# Recognizing the loops of a chagasin-like protein

The site on this target, a proteinase inhibitor I42 chagasin domain-containing protein from Geobacter pickeringii, poses a mixed chemical problem. Its loops present charged arginines, aromatic rings, prolines and exposed backbone, all of which a helical minibinder of 94 residues must meet with a single face. Every structure and binding effect described here is computed, and none has been tested experimentally.

Target sequence: MRLAVGETHRLRLTGRGSAGYGWEMSVTGDGEAVRVTKEFLPLPPTLPTGGPLPPGYSRDEEVVITALAPGTATVRLVQRRAWEREKPPLKELLLGVRVTGRAGGAD

Starting binder: NSREYKEEIKEELPDMREYLSEALRLGKEEALKNFMDLQGFSPADKARILRKYASILLSGAGGEEEEEELERLLEEIMRILMEKIEEAYEKYFQ

Structure prediction before any mutation:
Amino acid sequence: MRLAVGETHRLRLTGRGSAGYGWEMSVTGDGEAVRVTKEFLPLPPTLPTGGPLPPGYSRDEEVVITALAPGTATVRLVQRRAWEREKPPLKELLLGVRVTGRAGGAD
Amino acid sequence: NSREYKEEIKEELPDMREYLSEALRLGKEEALKNFMDLQGFSPADKARILRKYASILLSGAGGEEEEEELERLLEEIMRILMEKIEEAYEKYFQ
């Protein structure tokens, strides 16, 4: 993907926390080109109680990639159980990010 | 609204059981506690299960005997989980 400095990209990650899977993130390349944050999403308003989660419910997460400086970075997102290091992850996403200068800033 | 909560959980149950089984065999007491918290187990059930688990680990039985004790504990945890799922279904999704 391509982002100008100051732009953001948001990505929804399907949670499997009830089965012990978590999402892990890492950045390679120009680590100062982007900031990556990850937070649990709010519960959907369609849940009947608004109270405790139903048993077996897994919360989705949102990753926010913020472009900070021109450069190239790769964001790696991996869904696995913490102790399953020798096993392929359940899911893996590789996001190539090209950050360009802010529009109009070159003047 | 008219989602099939039980059908979605049926697909997740094998993975939840596998997670617990691995956690128990690897001595992951904190993962067990966090799982029971997440699934809404009562304080009494959590205390009982954690006491049984600690007893199994401290016994030093090892081998097949320990695996049998862990399997029995896993079955108890899964029975409590299934009761919670049924309660949630009757309360929120019927």

The binder's first helix runs past target R16, R81 and W83, while its fourth meets target P48, P54 and P55. Each trial alters the parent sequence, meaning the best design so far. Residues belong to the binder unless marked as the target's.

## The first helix and the target's arginines

The first trial swaps E to Y at position 12 and L to E at position 26. E12 forms a salt bridge with target R16, and L26 rests against target W83. Predicted binding is reduced, and no reliable pose emerges. Losing an ion pair or placing a charge beside the indole ring could each be responsible.

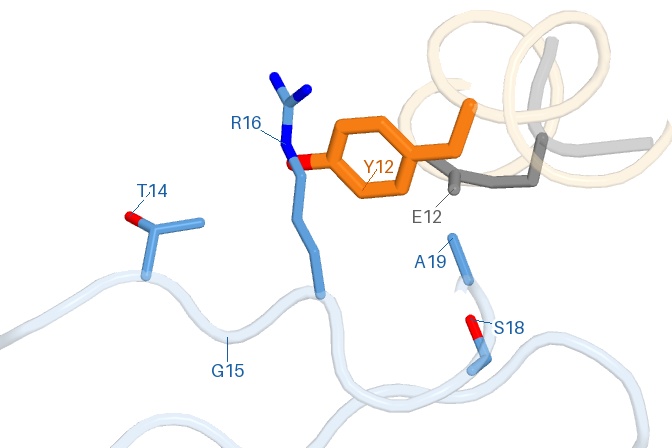
E to Y at position 12, with the old side chain gray, the new one orange, and target residues including R16, S18 and A19 blue. These views use one predicted model apiece and draw its polar contacts as dashes; the text goes by what most predictions agree on, which may be fewer bonds.

Next, E to K at position 12 reverses the charge facing target R16, while F to A at position 93 removes a fourth-helix ring that touches target P54. The pair scores far below the parent sequence, with no dependable placement. Charge repulsion and lost proline packing are both plausible costs.

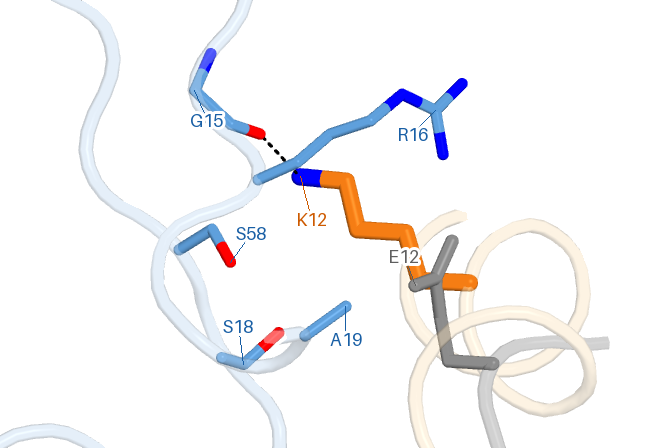
E to K at position 12, near target R16, S18 and S58.

Two other first-helix acids change together, D to K at position 15 and E to R at position 22. D15 pairs with target R16 and makes a backbone hydrogen bond to target R81; E22 lies against target W83. These swaps are predicted to weaken binding greatly, and the pose is uncertain. Added positive charge probably sits poorly near the arginines.

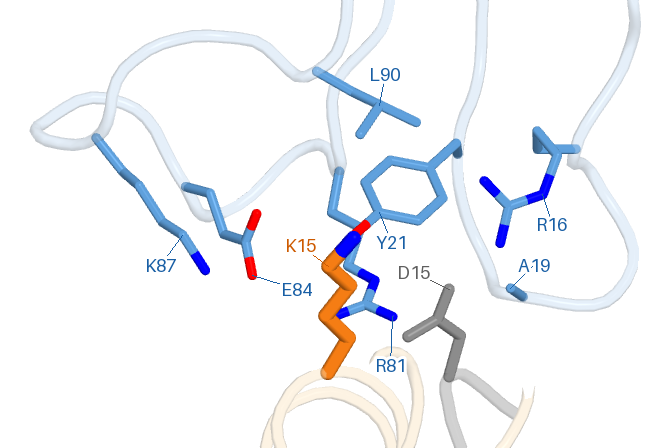
D to K at position 15, overlaid on the parent's pose beside target R16, Y21 and R81.

A single swap, M to Y at position 16, replaces a side chain nestled against target S18, A19 and G56. It comes out far behind in the prediction, without a convincing bound arrangement. Flexible methionine can likely follow this backbone-rich surface where a broad, rigid ring cannot.

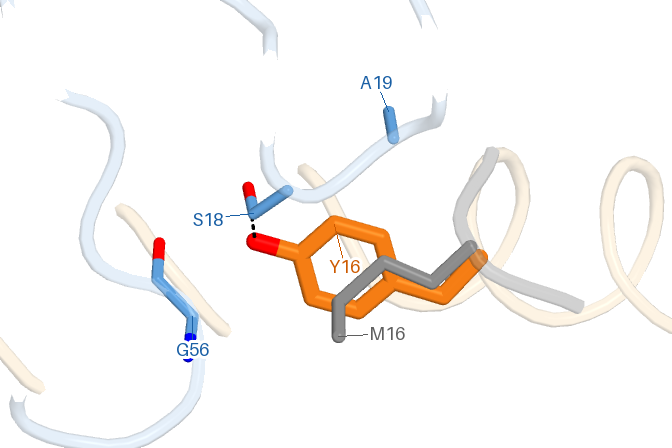
M to Y at position 16, with target S18, A19 and G56.

E to D at position 12 shortens the acid paired with target R16, and K to E at position 28 alters a loop residue touching target W83. The variant underperforms in silico. D12 keeps the salt bridge and adds a hydrogen bond to target S18, but E28 has no stable partner, and A23 and L26 also lose target W83. The lost packing may outweigh the new bond.

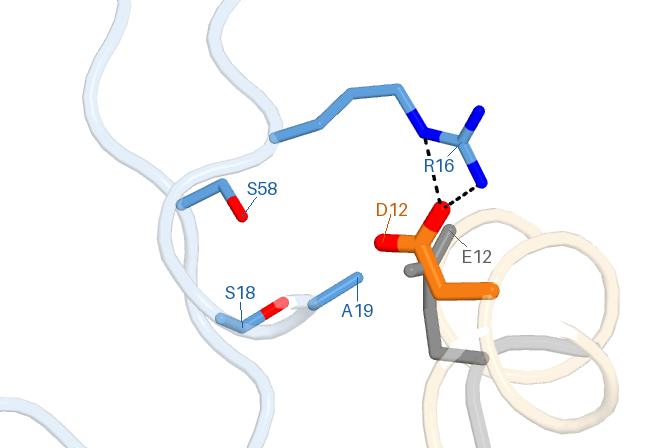
E to D at position 12, beside target R16 and S18.

## Around target R81 and W83

The next trial combines E to Q at position 18 with E to K at position 22. E18 is salt-bridged to target R81, and E22 contacts target W83. Predicted binding is sharply reduced, leaving no trustworthy pose. Once again, making this helix more positive appears to conflict with the target's arginines.

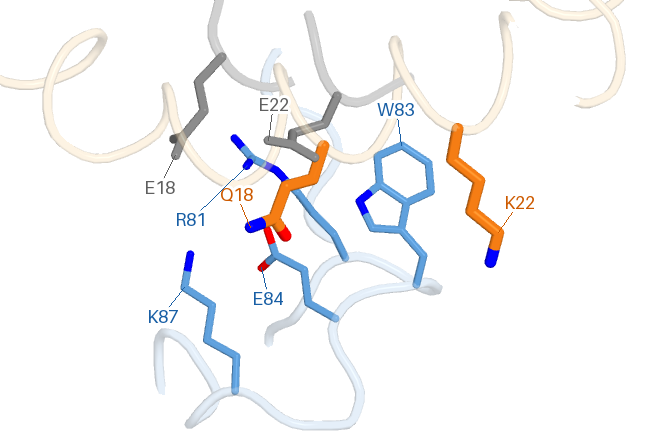
E to K at position 22 and E to Q at position 18, overlaid on the parent's pose near target R81, W83 and E84.

E to D at position 22 shortens the acid lying on target W83, while K to R at position 91 changes a fourth-helix residue with no lasting target contact. This variant scores above the parent sequence, and both swaps are carried forward. D22 sits near the like-charged target E84 and R91 finds no steady partner, so the contacts do not explain the gain.

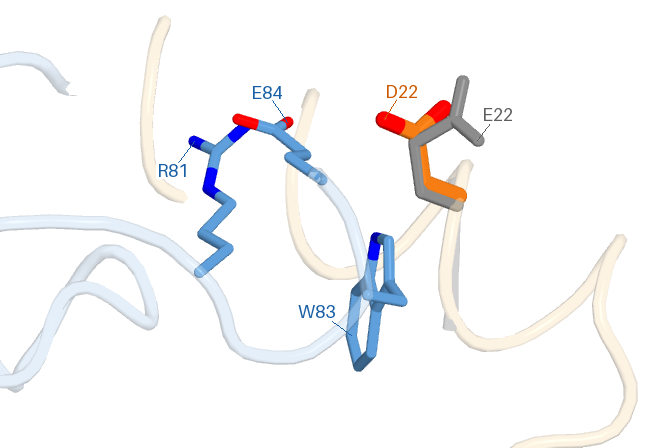
E to D at position 22, with target R81, W83 and E84.

D to E at position 15 lengthens a partner of target R16. With it, Y to F at position 19 removes the hydroxyl from a ring lying against target A19, G20, R81 and W83. The design underperforms badly in silico. F19 touches the same residues, and E15 keeps its backbone hydrogen bond but lacks the salt bridge, while E12 gains packing against target R16. The missing ion pair, the missing hydroxyl or both may be the cause.

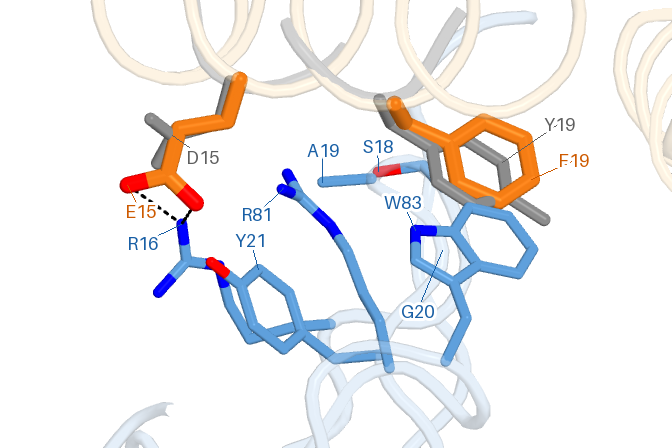
Y to F at position 19 and D to E at position 15, near target R16, G20, R81 and W83.

Y to I at position 19 replaces that same ring, and E to D at position 18 shortens the acid bridging to target R81. Together they are predicted to weaken binding severely, and the binder cannot be placed reliably. A branched side chain may cover the flat contact poorly, and aspartate may fall short of the arginine.

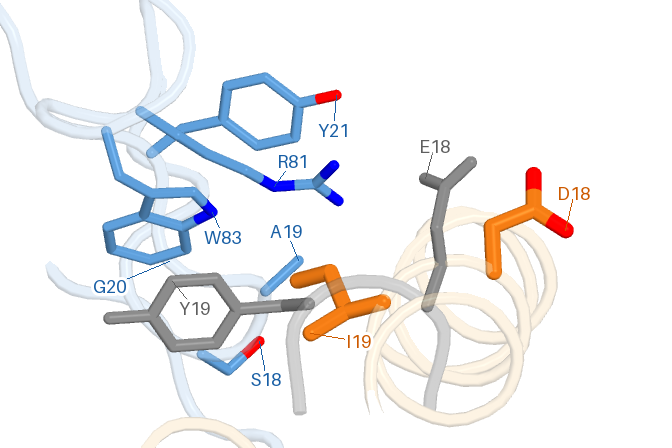
Y to I at position 19 and E to D at position 18, near target A19, G20, R81 and W83.

## Exposed backbone and the proline-rich loop

On the second helix, F to W at position 35 enlarges a ring that only grazes target S18. Predicted binding is improved, and W35 joins the parent sequence. It makes a hydrogen bond to the backbone of target S18, while Y5 gains contact with target Y57. The indole NH, a donor that phenylalanine lacks, is a likely contributor.

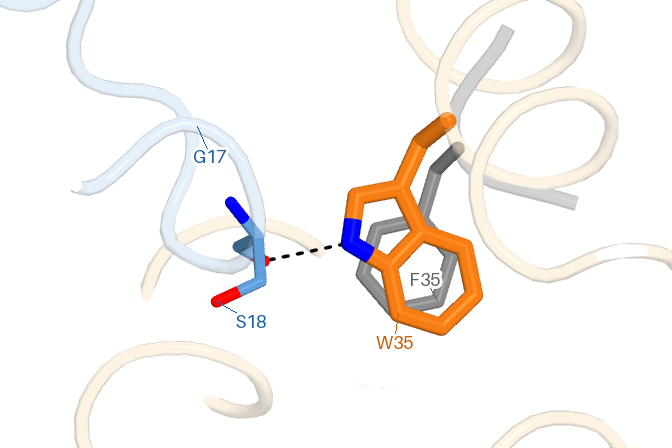
F to W at position 35, beside target G17 and S18.

W to Y at position 35 then presents a different donor to target S18, and F to Y at position 93 adds a hydroxyl to a ring now touching target L47, P48 and P54. The pair comes out behind in the prediction. Y35 keeps the hydrogen bond and packs against the serine, but Y93 disengages, Y5 loses target Y57, and M16 loses target S18 and G56. Diminished packing seems the likeliest cost, though neither swap is isolated.

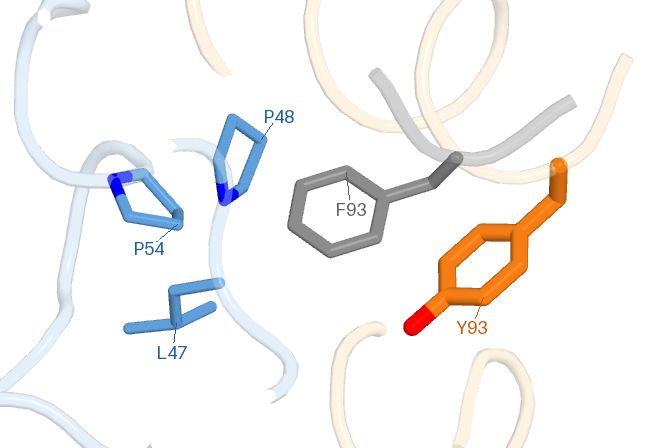
F to Y at position 93, with target L47, P48 and P54.

Y to N at position 19 shrinks the residue spanning target A19, G20, R81 and W83. Alongside it, Q to N at position 39 shortens a second-helix amide bonded to the backbone of target G56. The result scores below the parent sequence. N39 keeps its bond and D22 gains a salt bridge to target R81, but N19 no longer touches that arginine. Y5 also loses target Y57 and A23 loses target W83, suggesting a looser fit.

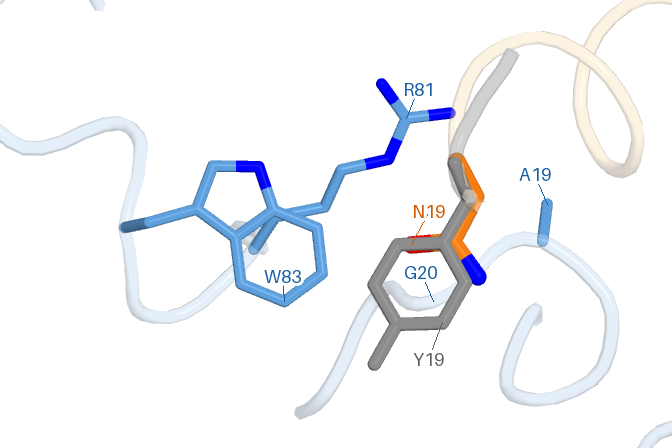
Y to N at position 19, among target A19, G20, R81 and W83.

Toward opposite ends of the first helix come Y to A at position 5 and A to P at position 23. Y5 lies against target P54 and Y57 and hydrogen-bonds to the backbone of target P55; A23 touches target W83. Predicted binding is greatly reduced. The binder adopts a different pose, with neither new residue steadily engaged. Removing the ring probably costs an anchor, and proline may distort the helix.

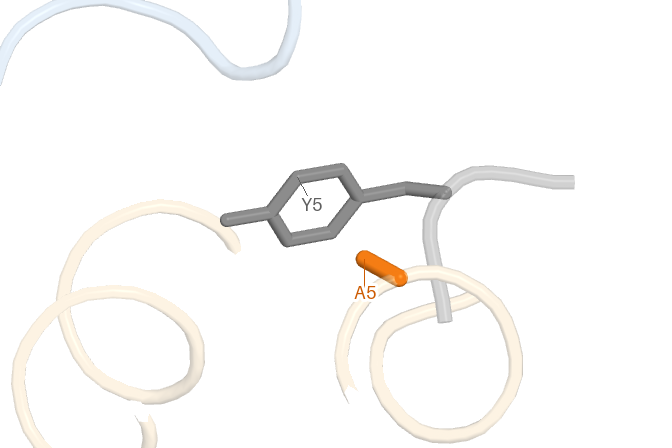
Y to A at position 5, with the old binder overlaid on the new pose and no target residue near enough to show.

## Beside target Y21 and P55

D to W at position 15 exchanges the acid paired with target R16 for a large ring, and K to A at position 84 trims a fourth-helix residue touching target P55. The combination outperforms the parent sequence in silico and replaces it. W15 lies against target R16 and Y21 and retains the backbone hydrogen bond to target R81, while A84 still meets the proline. Indole packing may more than repay the lost salt bridge, although either swap could contribute.

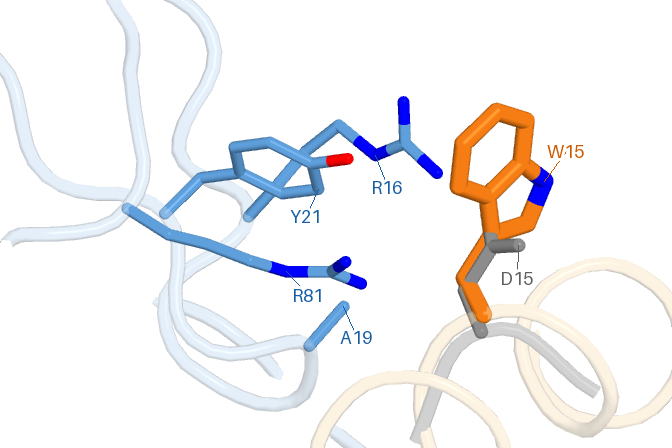
D to W at position 15, near target R16, Y21 and R81.

Made alone, W to E at position 15 puts an acid in place of the ring covering target R16 and Y21. The swap is predicted to weaken binding. E15 hydrogen-bonds to target Y21 and has both a salt bridge and the backbone bond to target R81, while F93 loses target P48. Broad packing is apparently worth more here than these polar contacts, perhaps because a carboxylate must shed water to make them.

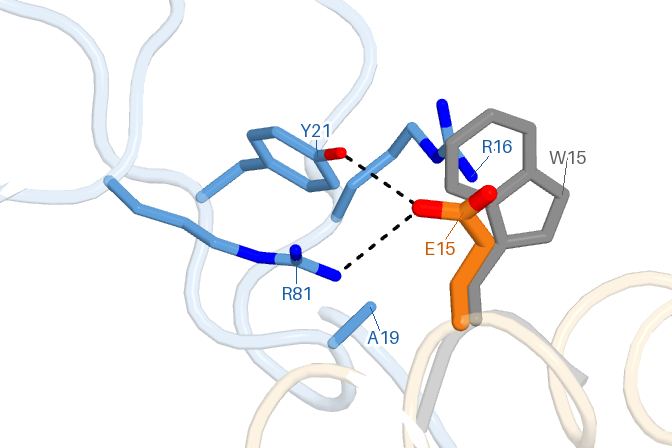
W to E at position 15, with target R16, Y21 and R81.

Y to F at position 19, on the ring facing target A19, G20, R81 and W83, now accompanies A to K at position 84, next to target P55. This variant scores far below the parent sequence. Both residues keep their partners, but A23 loses target W83 and F93 loses target P48. Since both trials containing F19 fare very poorly, the hydroxyl may matter, though neither isolates it and the contacts reveal no role for it.

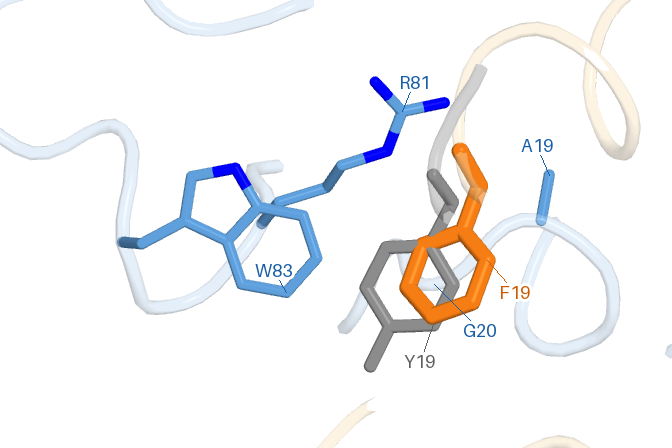
Y to F at position 19, beside target A19, G20, R81 and W83.

W to F at position 15 reduces the ring on target R16 and Y21, and I to L at position 85 reshapes a contact with target P55. The design comes out behind in the prediction. L85 still touches the proline, but F15 keeps only the backbone hydrogen bond, and F93 loses target P48 and P54. The smaller ring probably lacks the indole's reach, and leucine may also shift the fourth helix.

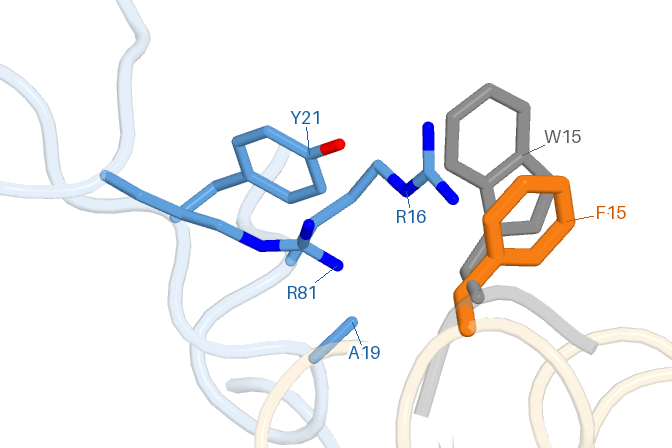
W to F at position 15, near target R16, Y21 and R81.

## The interface as a whole

The best design carries W15, D22, W35, A84 and R91, and its predicted binding is greatly improved over the start.

Final binder: NSREYKEEIKEELPWMREYLSDALRLGKEEALKNWMDLQGFSPADKARILRKYASILLSGAGGEEEEEELERLLEEIMRILMEAIEEAYERYFQ

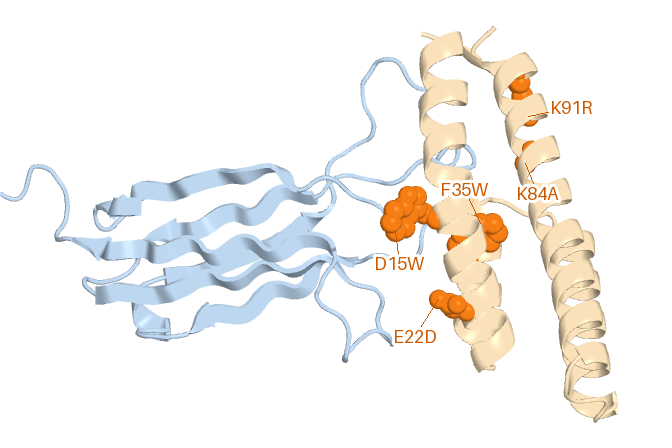
The final complex, with the target pale blue, the binder pale orange and side chains that differ from the start as orange spheres.

The predictions favor a first helix that mixes acids with broad packing surfaces. That means glutamates at positions 12 and 18 for target R16 and R81, tryptophan at 15 against target R16 and Y21, flexible methionine at 16, and tyrosine at 19. A23, L26, K28 and A31 surround target W83. On the second helix, W35 and Q39 supply hydrogen bonds to exposed backbone. The proline-rich loop is met by rings at 5, 92 and 93 and by aliphatic side chains at 84, 85 and 88.

The predictions disfavor tyrosine at 16 and glutamate in place of W15. Less directly, because the evidence comes from paired swaps, they argue against positive charge at 12, 15 or 22, proline at 23, and replacing Y5, Y19 or F93. At this site, a new polar contact appears to help when the surrounding packing survives.